Q: The target is a YidB family protein from Bradyrhizobium, possibly a single domain of it: MRPFDNFGNVFIGLAGQVAASGLPELLGAALKRSSIGNLQTVVDRLSSSGFADRVFSWADNQSKPSISPGEVAEALGPENVASLADSLGVPKESALNLLADKLPTAVGEATKHGEITVHRVRAAG

The starting binder is an antibody Fv, numbered sequentially along its heavy and light chains: VH: QVQLKESGPGLVQPSQTLSLTCTVSGFSLTSYAVNWVRQATGRGLEWMGGVRGSGFPKYNSALKSRLTITRDTSKSQVFLKMHSLQSEDTATYYCARSPEIQGLPIGPFDAWGQGTTVTVSS VL: DIQMTQSPASLSASLGETVTIECRASEDILKRLAWYQQKPGKSPQLLIYNANNLETGVPSRFSGSGSGTQYSLKINSLQSEDVASYFCQHTIFPPWTFGGGTKLELK

The predicted pose of the binder on its target:
Amino acid sequence: MRPFDNFGNVFIGLAGQVAASGLPELLGAALKRSSIGNLQTVVDRLSSSGFADRVFSWADNQSKPSISPGEVAEALGPENVASLADSLGVPKESALNLLADKLPTAVGEATKHGEITVHRVRAAG
Amino acid sequence: QVQLKESGPGLVQPSQTLSLTCTVSGFSLTSYAVNWVRQATGRGLEWMGGVRGSGFPKYNSALKSRLTITRDTSKSQVFLKMHSLQSEDTATYYCARSPEIQGLPIGPFDAWGQGTTVTVSS
Amino acid sequence: DIQMTQSPASLSASLGETVTIECRASEDILKRLAWYQQKPGKSPQLLIYNANNLETGVPSRFSGSGSGTQYSLKINSLQSEDVASYFCQHTIFPPWTFGGGTKLELK
């Protein structure tokens, strides 16, 4: 209810504006302030941790399969998760939920703008 | 309507512990962050710390060693305790709320209490 | 920590004039910038959030602009009730730091 304190503006408000347009950019800034450094590191860790096909799908902008907070935690490791959570000022679970929710879109946009590179792992390899 | 009100002692002695209460109405402490901000006379504003809707506290690193922020959601109250007071802690102390999304404190501080002045004497 | 540098520290202007207050962040804050008005003896009040959105009830003579590291607050057609101190604050990640303030007075 509180993000929608005025019913005439129930879907447009301060919290709604942040949710609609700003969270992928905020994620990038938070990564930069953390031990992780940037979105490329996240992508590389996910790819090497068994999630390469999902990362490629996000980067290809054809489909955005989900990733769980637990899968993100596995790829990043506890020190990186703690550092990101500290940079955001939130508990580790909240930081992981944000990453899991926003990574598919953030990777797609970053790839489109040439900010990261995602390579398809060849079949048989 | 949204309201925040600070209360506590106006005069304290050096080395003592400051205890302040922020009583809120018109919103739930589980849905918004509440922050403490202080302002020495004629000076700027300093964010001291806050507590999120989840109950997670965050502190300004300069104050973290002597500052604790807690809350009682059933009483709609947020508390500030700061030990080892010195004369430079003389200021007006405000509580202010900020909105959250998915547990992120997203600022700005969209509602402020009226402030309570604390003087640390001698 | 993100440093906020605000200028000028004080400003005198006549009724009806347009004034501009500047705020610079030490790093890109992605337009997560708020402006507050504090009248003498009162608490701060939110004027503008996310660089250019007016808070409900704020007169349209107030406007904000900027991106990246550089932001401005503009007051068109200055009124006597605009005599106050003005503060910027970044709202991107804690710690949330404030600019040093601008005291606006009438000539």
């Amino acid at each position: 209810m509180r993000p929608f304190d005025n019913f005439g503006n129930v879907f447009i408000g301060l919290a709604g504006q942040v949710a609609a347009s700003g969270l992928p950019e905020l994620l990038g800034a938070a990564l930069k302030r953390s031990s992780i450094g940037n979105l490329q590191t996240v992508v590389d860790r996910l790819s090497s941790s068994g999630f390469a096909d999902r990362v490629f799908s996000w980067a290809d902008n054809q489909s955005k399969p989900s990733i769980s907070p637990g899968e993100v935690a596995e790829a990043l490791g506890p020190e990186n998760v703690a550092s990101l959570a500290d940079s955001l000022g939130v508990p580790k679970e909240s930081a992981l939920n944000l990453l899991a929710d926003k990574l598919p879109t953030a990777v797609g946009e970053a790839t489109k703008h040439g900010e990261i590179t995602v390579h398809r792992v060849r079949a048989a390899g | 309507q949204v309201q925040l009100k600070e209360s506590g002692p106006g005069l304290v002695q050096p080395s003592q512990t400051l205890s302040l209460t922020c009583t809120v109405s018109g919103f739930s402490l589980t849905s918004y962050a509440v922050n403490w901000v202080r302002q020495a006379t004629g000076r700027g504003l300093e964010w001291m710390g806050g507590v999120r809707g989840s109950g997670f506290p965050k502190y300004n690193s300069a104050l973290k060693s002597r500052l604790t922020i807690t809350r009682d959601t059933s009483k709609s109250q947020v508390f500030l305790k700061m030990h080892s007071l010195q004369s430079e802690d003389t200021a007006t102390y405000y509580c202010a709320r900020s909105p959250e999304i998915q547990g992120l404190p997203i600022g700005p501080f969209d509602a402020w209490g009226q402030g309570t002045t604390v003087t640390v004497s001698s | 920590d993100i440093q906020m540098t605000q200028s000028p520290a004080s400003l005198s202007a006549s009724l009806g004039e347009t004034v501009t207050i500047e705020c610079r962040a030490s790093e890109d804050i992605l337009k997560r910038l708020a402006w507050y008005q504090q009248k003498p003896g009162k608490s701060p009040q939110l004027l503008i959030y996310n660089a250019n959105n007016l808070e409900t009830g704020v007169p349209s003579r107030f406007s904000g602009s900027g991106s990246g590291t550089q932001y401005s607050l503009k007051i068109n057609s200055l009124q006597s009730e605009d005599v106050a101190s003005y503060f910027c604050q970044h709202t991107i990640f804690p710690p949330w730091t404030f600019g040093g303030g601008t005291k606006l007075e009438l000539k």

How does it sit?

A: The complexes described here are models, and every binding outcome is predicted from them, not measured. Heavy CDR-H3 and the light chain cover a helical, largely hydrophobic surface, with light Phe93 against target Leu26, Ala29, Ala30, Arg33 and Leu88. Heavy CDR-H2 meets the target loop from Gly89 to Pro91. Heavy Gln102 hydrogen-bonds to target Asp101, while salt bridges join heavy Lys58 to target Asp86 and light Glu27 to target Arg33.

Q: What does heavy Asp110 to Pro do?

A: It is predicted to be tolerated, without gain, so the starting design remains the baseline. This CDR-H3 aspartate has no lasting contact with the target, and proline only grazes target Leu14. Light Pro94 loses its contact with target Gly89, at no evident cost.

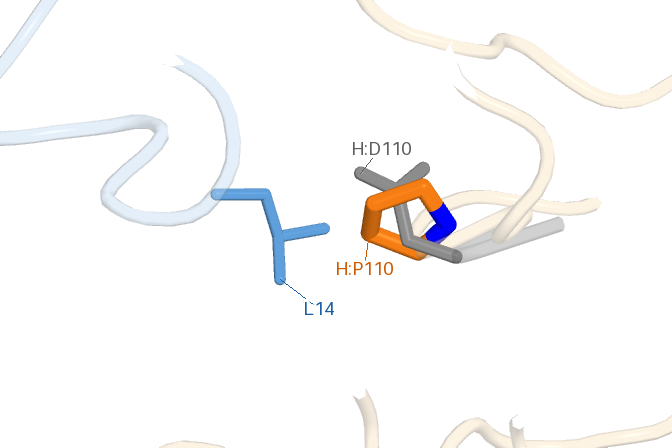
Heavy Asp110 to Pro near target Leu14, with the old side chain gray, the new one orange and target residues blue. Each close-up shows one of several predicted models, with close polar atoms joined by dashes; some don't hold up in repeat predictions, and the text doesn't count them.

Q: And light Asn50 to Thr, in CDR-L2?

A: Predicted affinity is about level, and the edit is not kept. Asparagine skims target Leu14, Gln17 and Val18, and threonine skims only Leu14 and Gln17. One small polar residue seems to serve as well as the other.

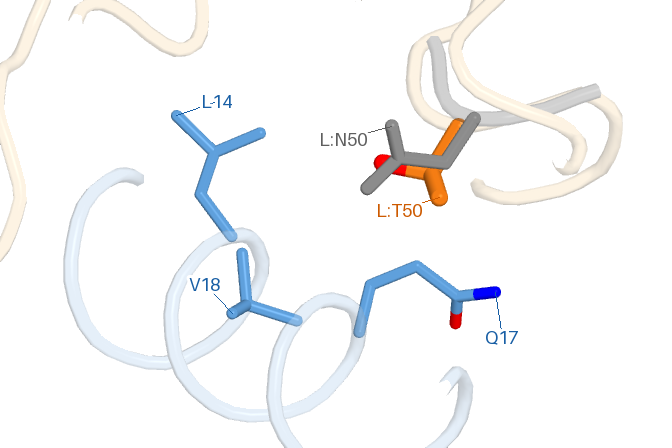
Light Asn50 to Thr, with target Leu14, Gln17 and Val18.

Q: What about heavy Ser54 to Asn together with light Arg32 to Tyr?

A: This mutant comes out ahead in the prediction and becomes the baseline. In CDR-L1, arginine lies against target Leu26, whereas tyrosine also covers Val18 and Ala19. A ring plausibly suits that nonpolar patch better than a charge. In CDR-H2, Asn54 brushes target Pro91, where serine made no regular contact. Heavy Gln102 gains target Leu23 and light Asn50 gains Ala19, while heavy Arg52 loses its hydrogen bond to Gly89 and heavy Leu104 leaves Leu88. The edits come together, so neither can claim the gain alone.

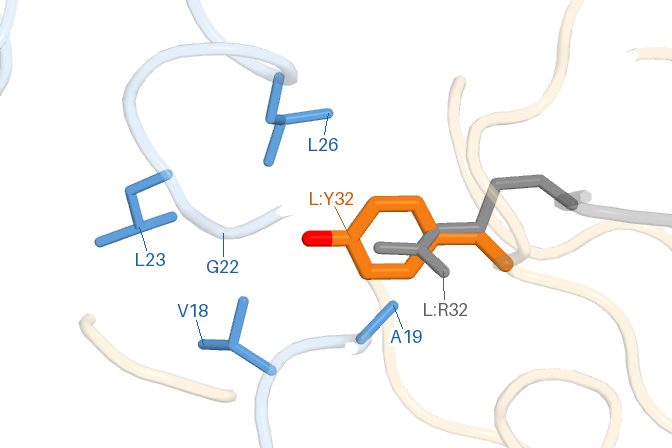
Light Arg32 to Tyr, with target Val18, Ala19, Gly22, Leu23 and Leu26.

Q: How does heavy Pro108 to Gly fare?

A: Predicted affinity decreases sharply, and the mutant cannot be placed reliably on the target. In the current baseline this proline has no persistent target contact, so contacts do not explain the drop. Its ring may hold CDR-H3 in a shape that flexible glycine cannot maintain.

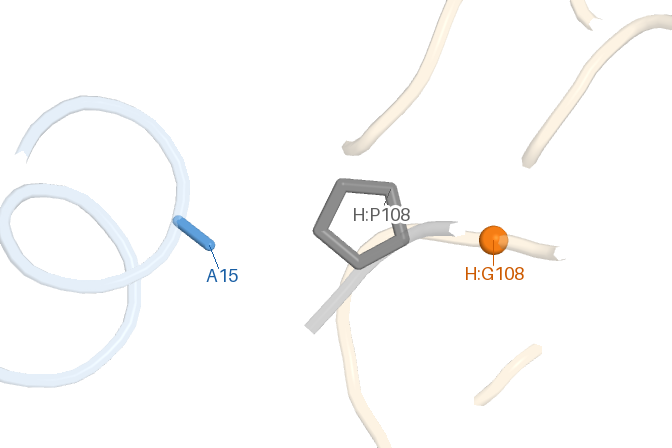
Heavy Pro108 to Gly, with target Ala15.

Q: Suppose heavy Asn54 and light Tyr32 both go to Gly?

A: The pair is predicted to destabilize the complex severely. Neither glycine engages the target, so the tyrosine's cover of Val18, Ala19 and Leu26 disappears, as does the asparagine's slight touch on Pro91. The binder resettles, and new contacts, including heavy Arg52's restored bond to target Gly89, do not compensate. The missing ring is the likelier cause, though it is not isolated.

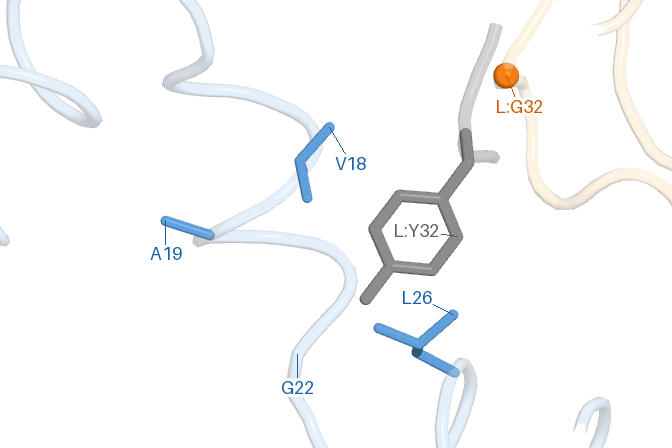
Light Tyr32 to Gly, with target Val18, Ala19, Gly22 and Leu26.

Q: And heavy Asn54 to Gln with light Leu30 to Gly?

A: It underperforms badly in silico, yielding no trustworthy binding arrangement. In the baseline, light Leu30 rests against target Glu25 and heavy Asn54 just reaches Pro91. Glycine removes the leucine's packing surface and may loosen CDR-L1, but the glutamine could share the blame.

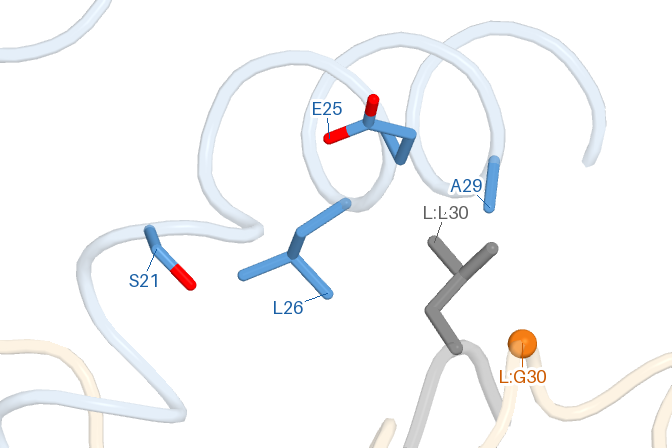
Light Leu30 to Gly, with target Ser21, Glu25, Leu26 and Ala29.

Q: What happens with heavy Asn54 to Leu alone?

A: Predicted affinity hardly moves, and Asn54 stays. The faint contact with target Pro91 goes, and the binder adjusts, parting heavy Ile101 from target Val18 and light Asn50 from Ala19. Asparagine thus looks dispensable, which suggests that the light-chain edits matter more in the earlier pairs.

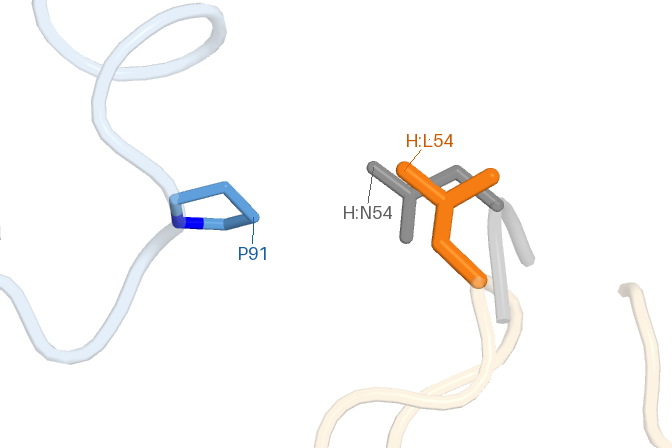
Heavy Asn54 to Leu, with target Pro91.

Q: And light Asn50 to Ala?

A: The prediction is essentially neutral, leaving the baseline unchanged. Asparagine here hydrogen-bonds to the backbone of target Gln17 and lies against Ala19, while alanine merely grazes Leu14 and Gln17. As the binder moves, heavy Pro99 and Ile101 pick up target Phe11, perhaps offsetting the losses.

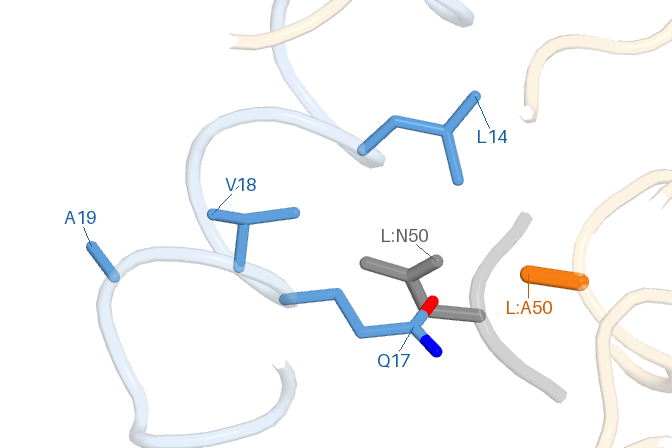
Light Asn50 to Ala, with target Leu14, Gln17, Val18 and Ala19.

Q: What of heavy Pro99 to Val with light Phe93 to Pro?

A: Together they are predicted to be highly damaging, and no dependable placement emerges. Heavy Pro99 only brushes target Ala15, but light Phe93 spans target Leu26, Ala29, Ala30, Arg33 and Leu88. Proline could hardly fill that space and may distort CDR-L3, although the valine might also disturb CDR-H3.

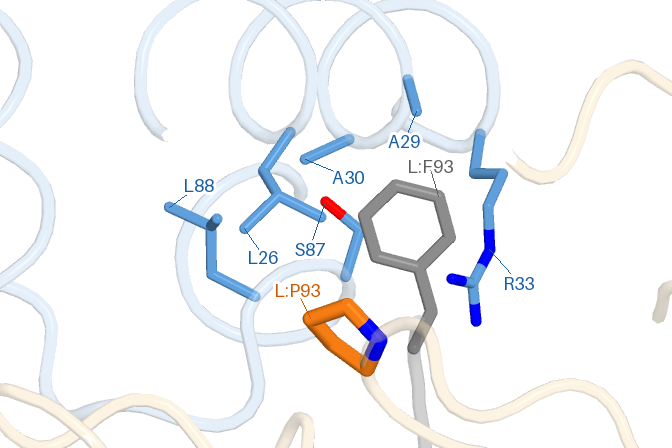
Light Phe93 to Pro, with target Leu26, Ala29, Ala30, Arg33, Ser87 and Leu88.

Q: How about light Thr56 to Met?

A: It makes no appreciable difference to predicted affinity and is not carried forward. Neither side chain at this CDR-L2 position stays in touch with the target, so the extra hydrophobic length apparently finds no partner.

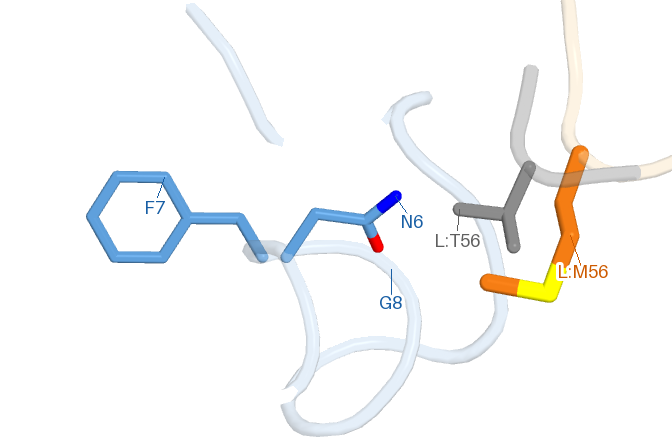
Light Thr56 to Met, with target Asn6, Phe7 and Gly8.

Q: And light Tyr32 to Leu with light Asn53 to His?

A: This mutant comes out behind in the prediction. Leucine only skims target Leu26, giving up the tyrosine's contacts with Val18 and Ala19, while histidine grazes Gln17 much as asparagine does. The binder slides, gaining heavy-chain contacts with target Phe7, Phe11 and Leu14 but losing others with Leu23 and Leu26. Hydrophobicity without a broad ring may be insufficient at light 32, though the histidine is not cleared.

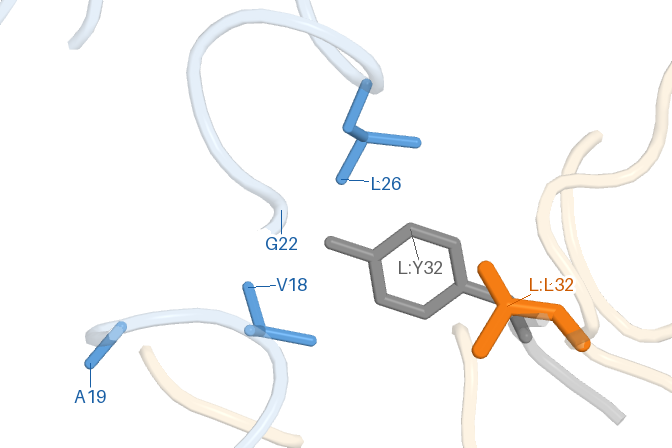
Light Tyr32 to Leu, with target Val18, Ala19, Gly22 and Leu26.

Q: What does heavy Arg97 to Tyr do?

A: Predicted affinity decreases. Neither residue holds a target contact from this spot at the base of CDR-H3, yet the binder repositions, with heavy Ile101 leaving target Val18 and light Asn50 leaving Ala19. The neutral Leu54 mutant loses those too, so they do not explain the result. Arginine may support the loop itself.

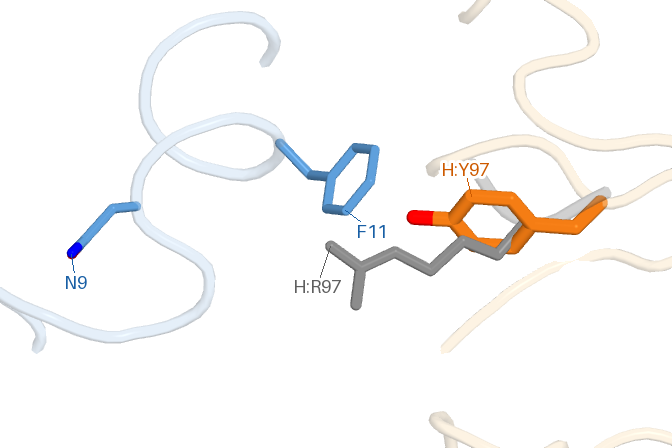
Heavy Arg97 to Tyr, with target Asn9 and Phe11.

Q: And heavy Arg52 to Trp, in CDR-H2?

A: The edit is predicted to stabilize the complex, and it joins the baseline. Arginine by now only skirts target Gly89, Val90 and Pro91, whereas tryptophan hydrogen-bonds to the Gly89 backbone. Its rigid ring may present a donor more consistently. The binder reseats, so heavy Gln102 bonds to target Asp101 and Lys102 and heavy Leu104 regains Leu88, while some contacts with Val18, Ala19 and Leu23 lapse.

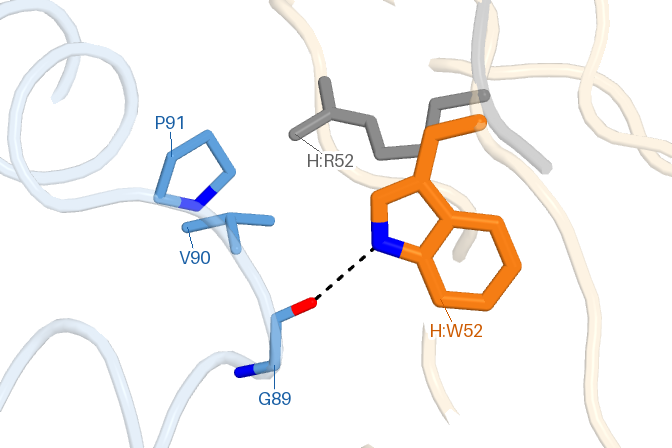
Heavy Arg52 to Trp, with target Gly89, Val90 and Pro91.

Q: What about heavy Gly107 to Ser?

A: It underperforms the new baseline in silico. Neither residue engages the target, but the binder shifts, breaking heavy Lys58's salt bridge to target Asp86 and heavy Gln102's bond to Asp101. CDR-H3 may need a backbone turn or tight fit here that favors glycine.

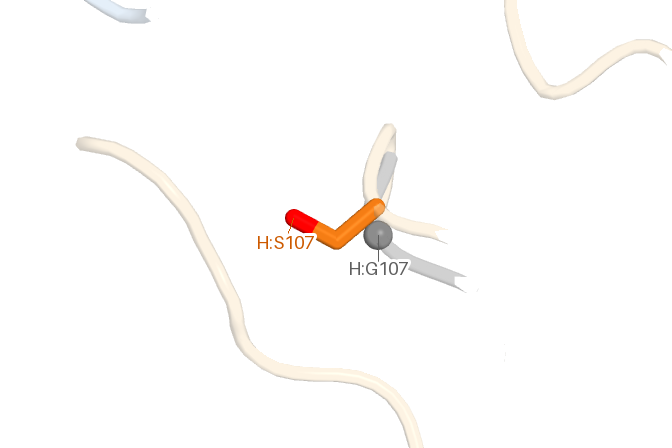
Heavy Gly107 to Ser, with no target residue near enough to draw.

Q: And heavy Phe56 to Leu?

A: The prediction marks it as damaging. This CDR-H2 phenylalanine lies across target Val90 and Pro91, while leucine scarcely reaches Pro91. The binder moves, and heavy Gln102 loses its bonds to target Asp101 and Lys102. Aromatic rings often stack well against proline, which may be what leucine lacks.

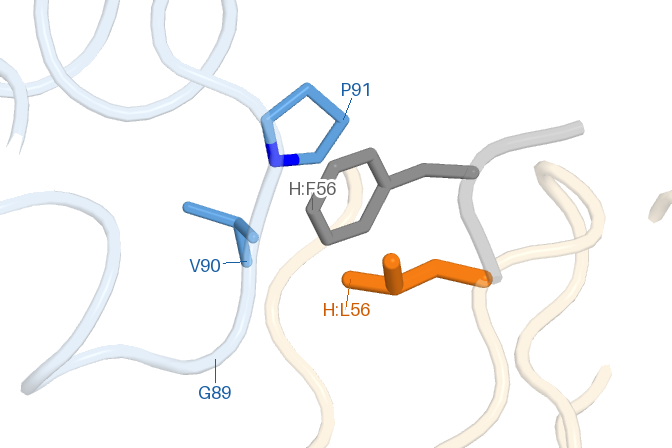
Heavy Phe56 to Leu, with target Gly89, Val90 and Pro91.

Q: How does light Trp96 to Phe fare?

A: It is predicted to be advantageous and enters the baseline. Neither ring at this CDR-L3 position has a sustained target contact, so the effect appears indirect. Light Tyr32 gains target Gly22, and light Tyr49 and Asn53 gain Val18. A smaller ring where the heavy and light chains typically meet may let the light chain settle closer.

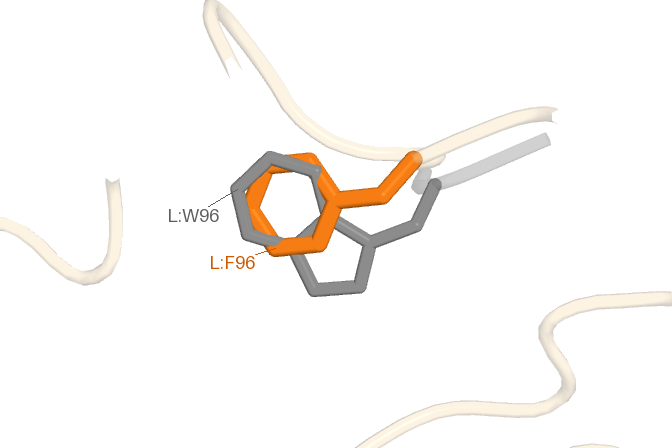
Light Trp96 to Phe, with no target residue near enough to draw.

Q: And heavy Phe56 to Met?

A: Predicted affinity decreases steeply, so phenylalanine stays. Methionine still lies against target Val90 and Pro91, but heavy Gln102 loses its contact with Leu98 and its bond to Lys102. The local contacts do not explain so large a drop. Taken with the leucine result, it suggests that a flat, rigid ring helps position the heavy chain.

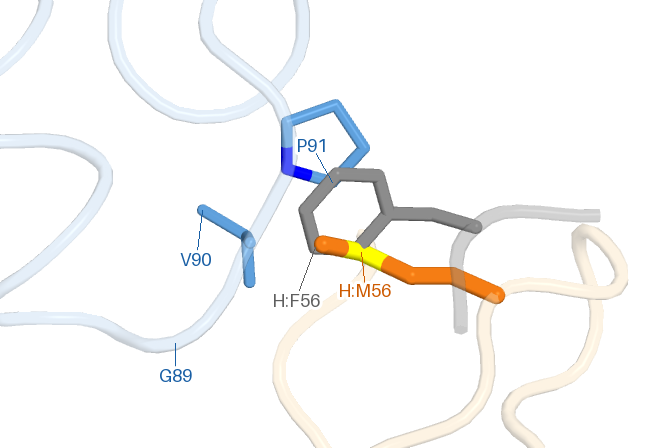
Heavy Phe56 to Met, with target Gly89, Val90 and Pro91.

Q: Which design is best overall?

A: The one carrying heavy Arg52 to Trp, heavy Ser54 to Asn, light Arg32 to Tyr and light Trp96 to Phe. It comes out far ahead of the start in the prediction, with a confidently modeled interface.

Its sequence is: VH: QVQLKESGPGLVQPSQTLSLTCTVSGFSLTSYAVNWVRQATGRGLEWMGGVWGNGFPKYNSALKSRLTITRDTSKSQVFLKMHSLQSEDTATYYCARSPEIQGLPIGPFDAWGQGTTVTVSS VL: DIQMTQSPASLSASLGETVTIECRASEDILKYLAWYQQKPGKSPQLLIYNANNLETGVPSRFSGSGSGTQYSLKINSLQSEDVASYFCQHTIFPPFTFGGGTKLELK

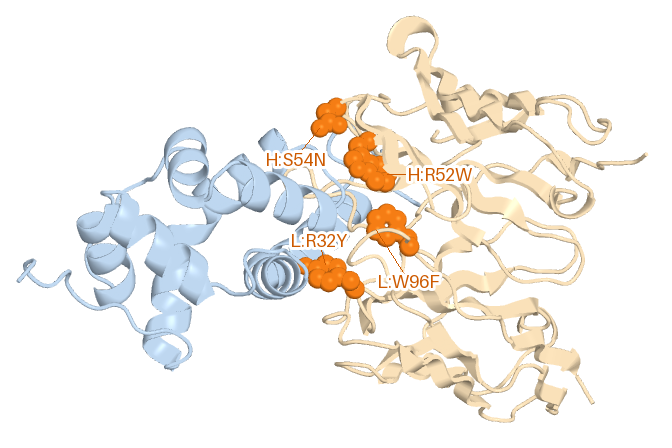
The whole final complex, with the target pale blue, the binder pale orange and side chains that differ from the start as orange spheres.

Q: What does this target want from a binder?

A: The predictions favor aromatic rings on both the helical surface and the neighboring loop. On the helices, light Tyr32 covers target Ala19, Gly22 and Leu26 and bonds to the Ala19 backbone, while light Phe93 bridges Leu26 and Leu88. At the loop, heavy Trp52 bonds to the Gly89 backbone and heavy Phe56 covers Val90 and Pro91. Between them, heavy Ile101, Leu104 and Ile106 supply aliphatic packing, and heavy Gln102 offers a polar tip to target Asp101 and Lys102.

Behind the interface, the predictions favor Phe over Trp at light 96, and keeping heavy Arg97, Gly107 and Pro108. They disfavor Leu or Met at heavy 56 and, on evidence from paired edits only, smaller side chains at light 30, 32 and 93. Heavy 54 and 110 and light 50 and 56 accept the single substitutions tried, but with no predicted gain.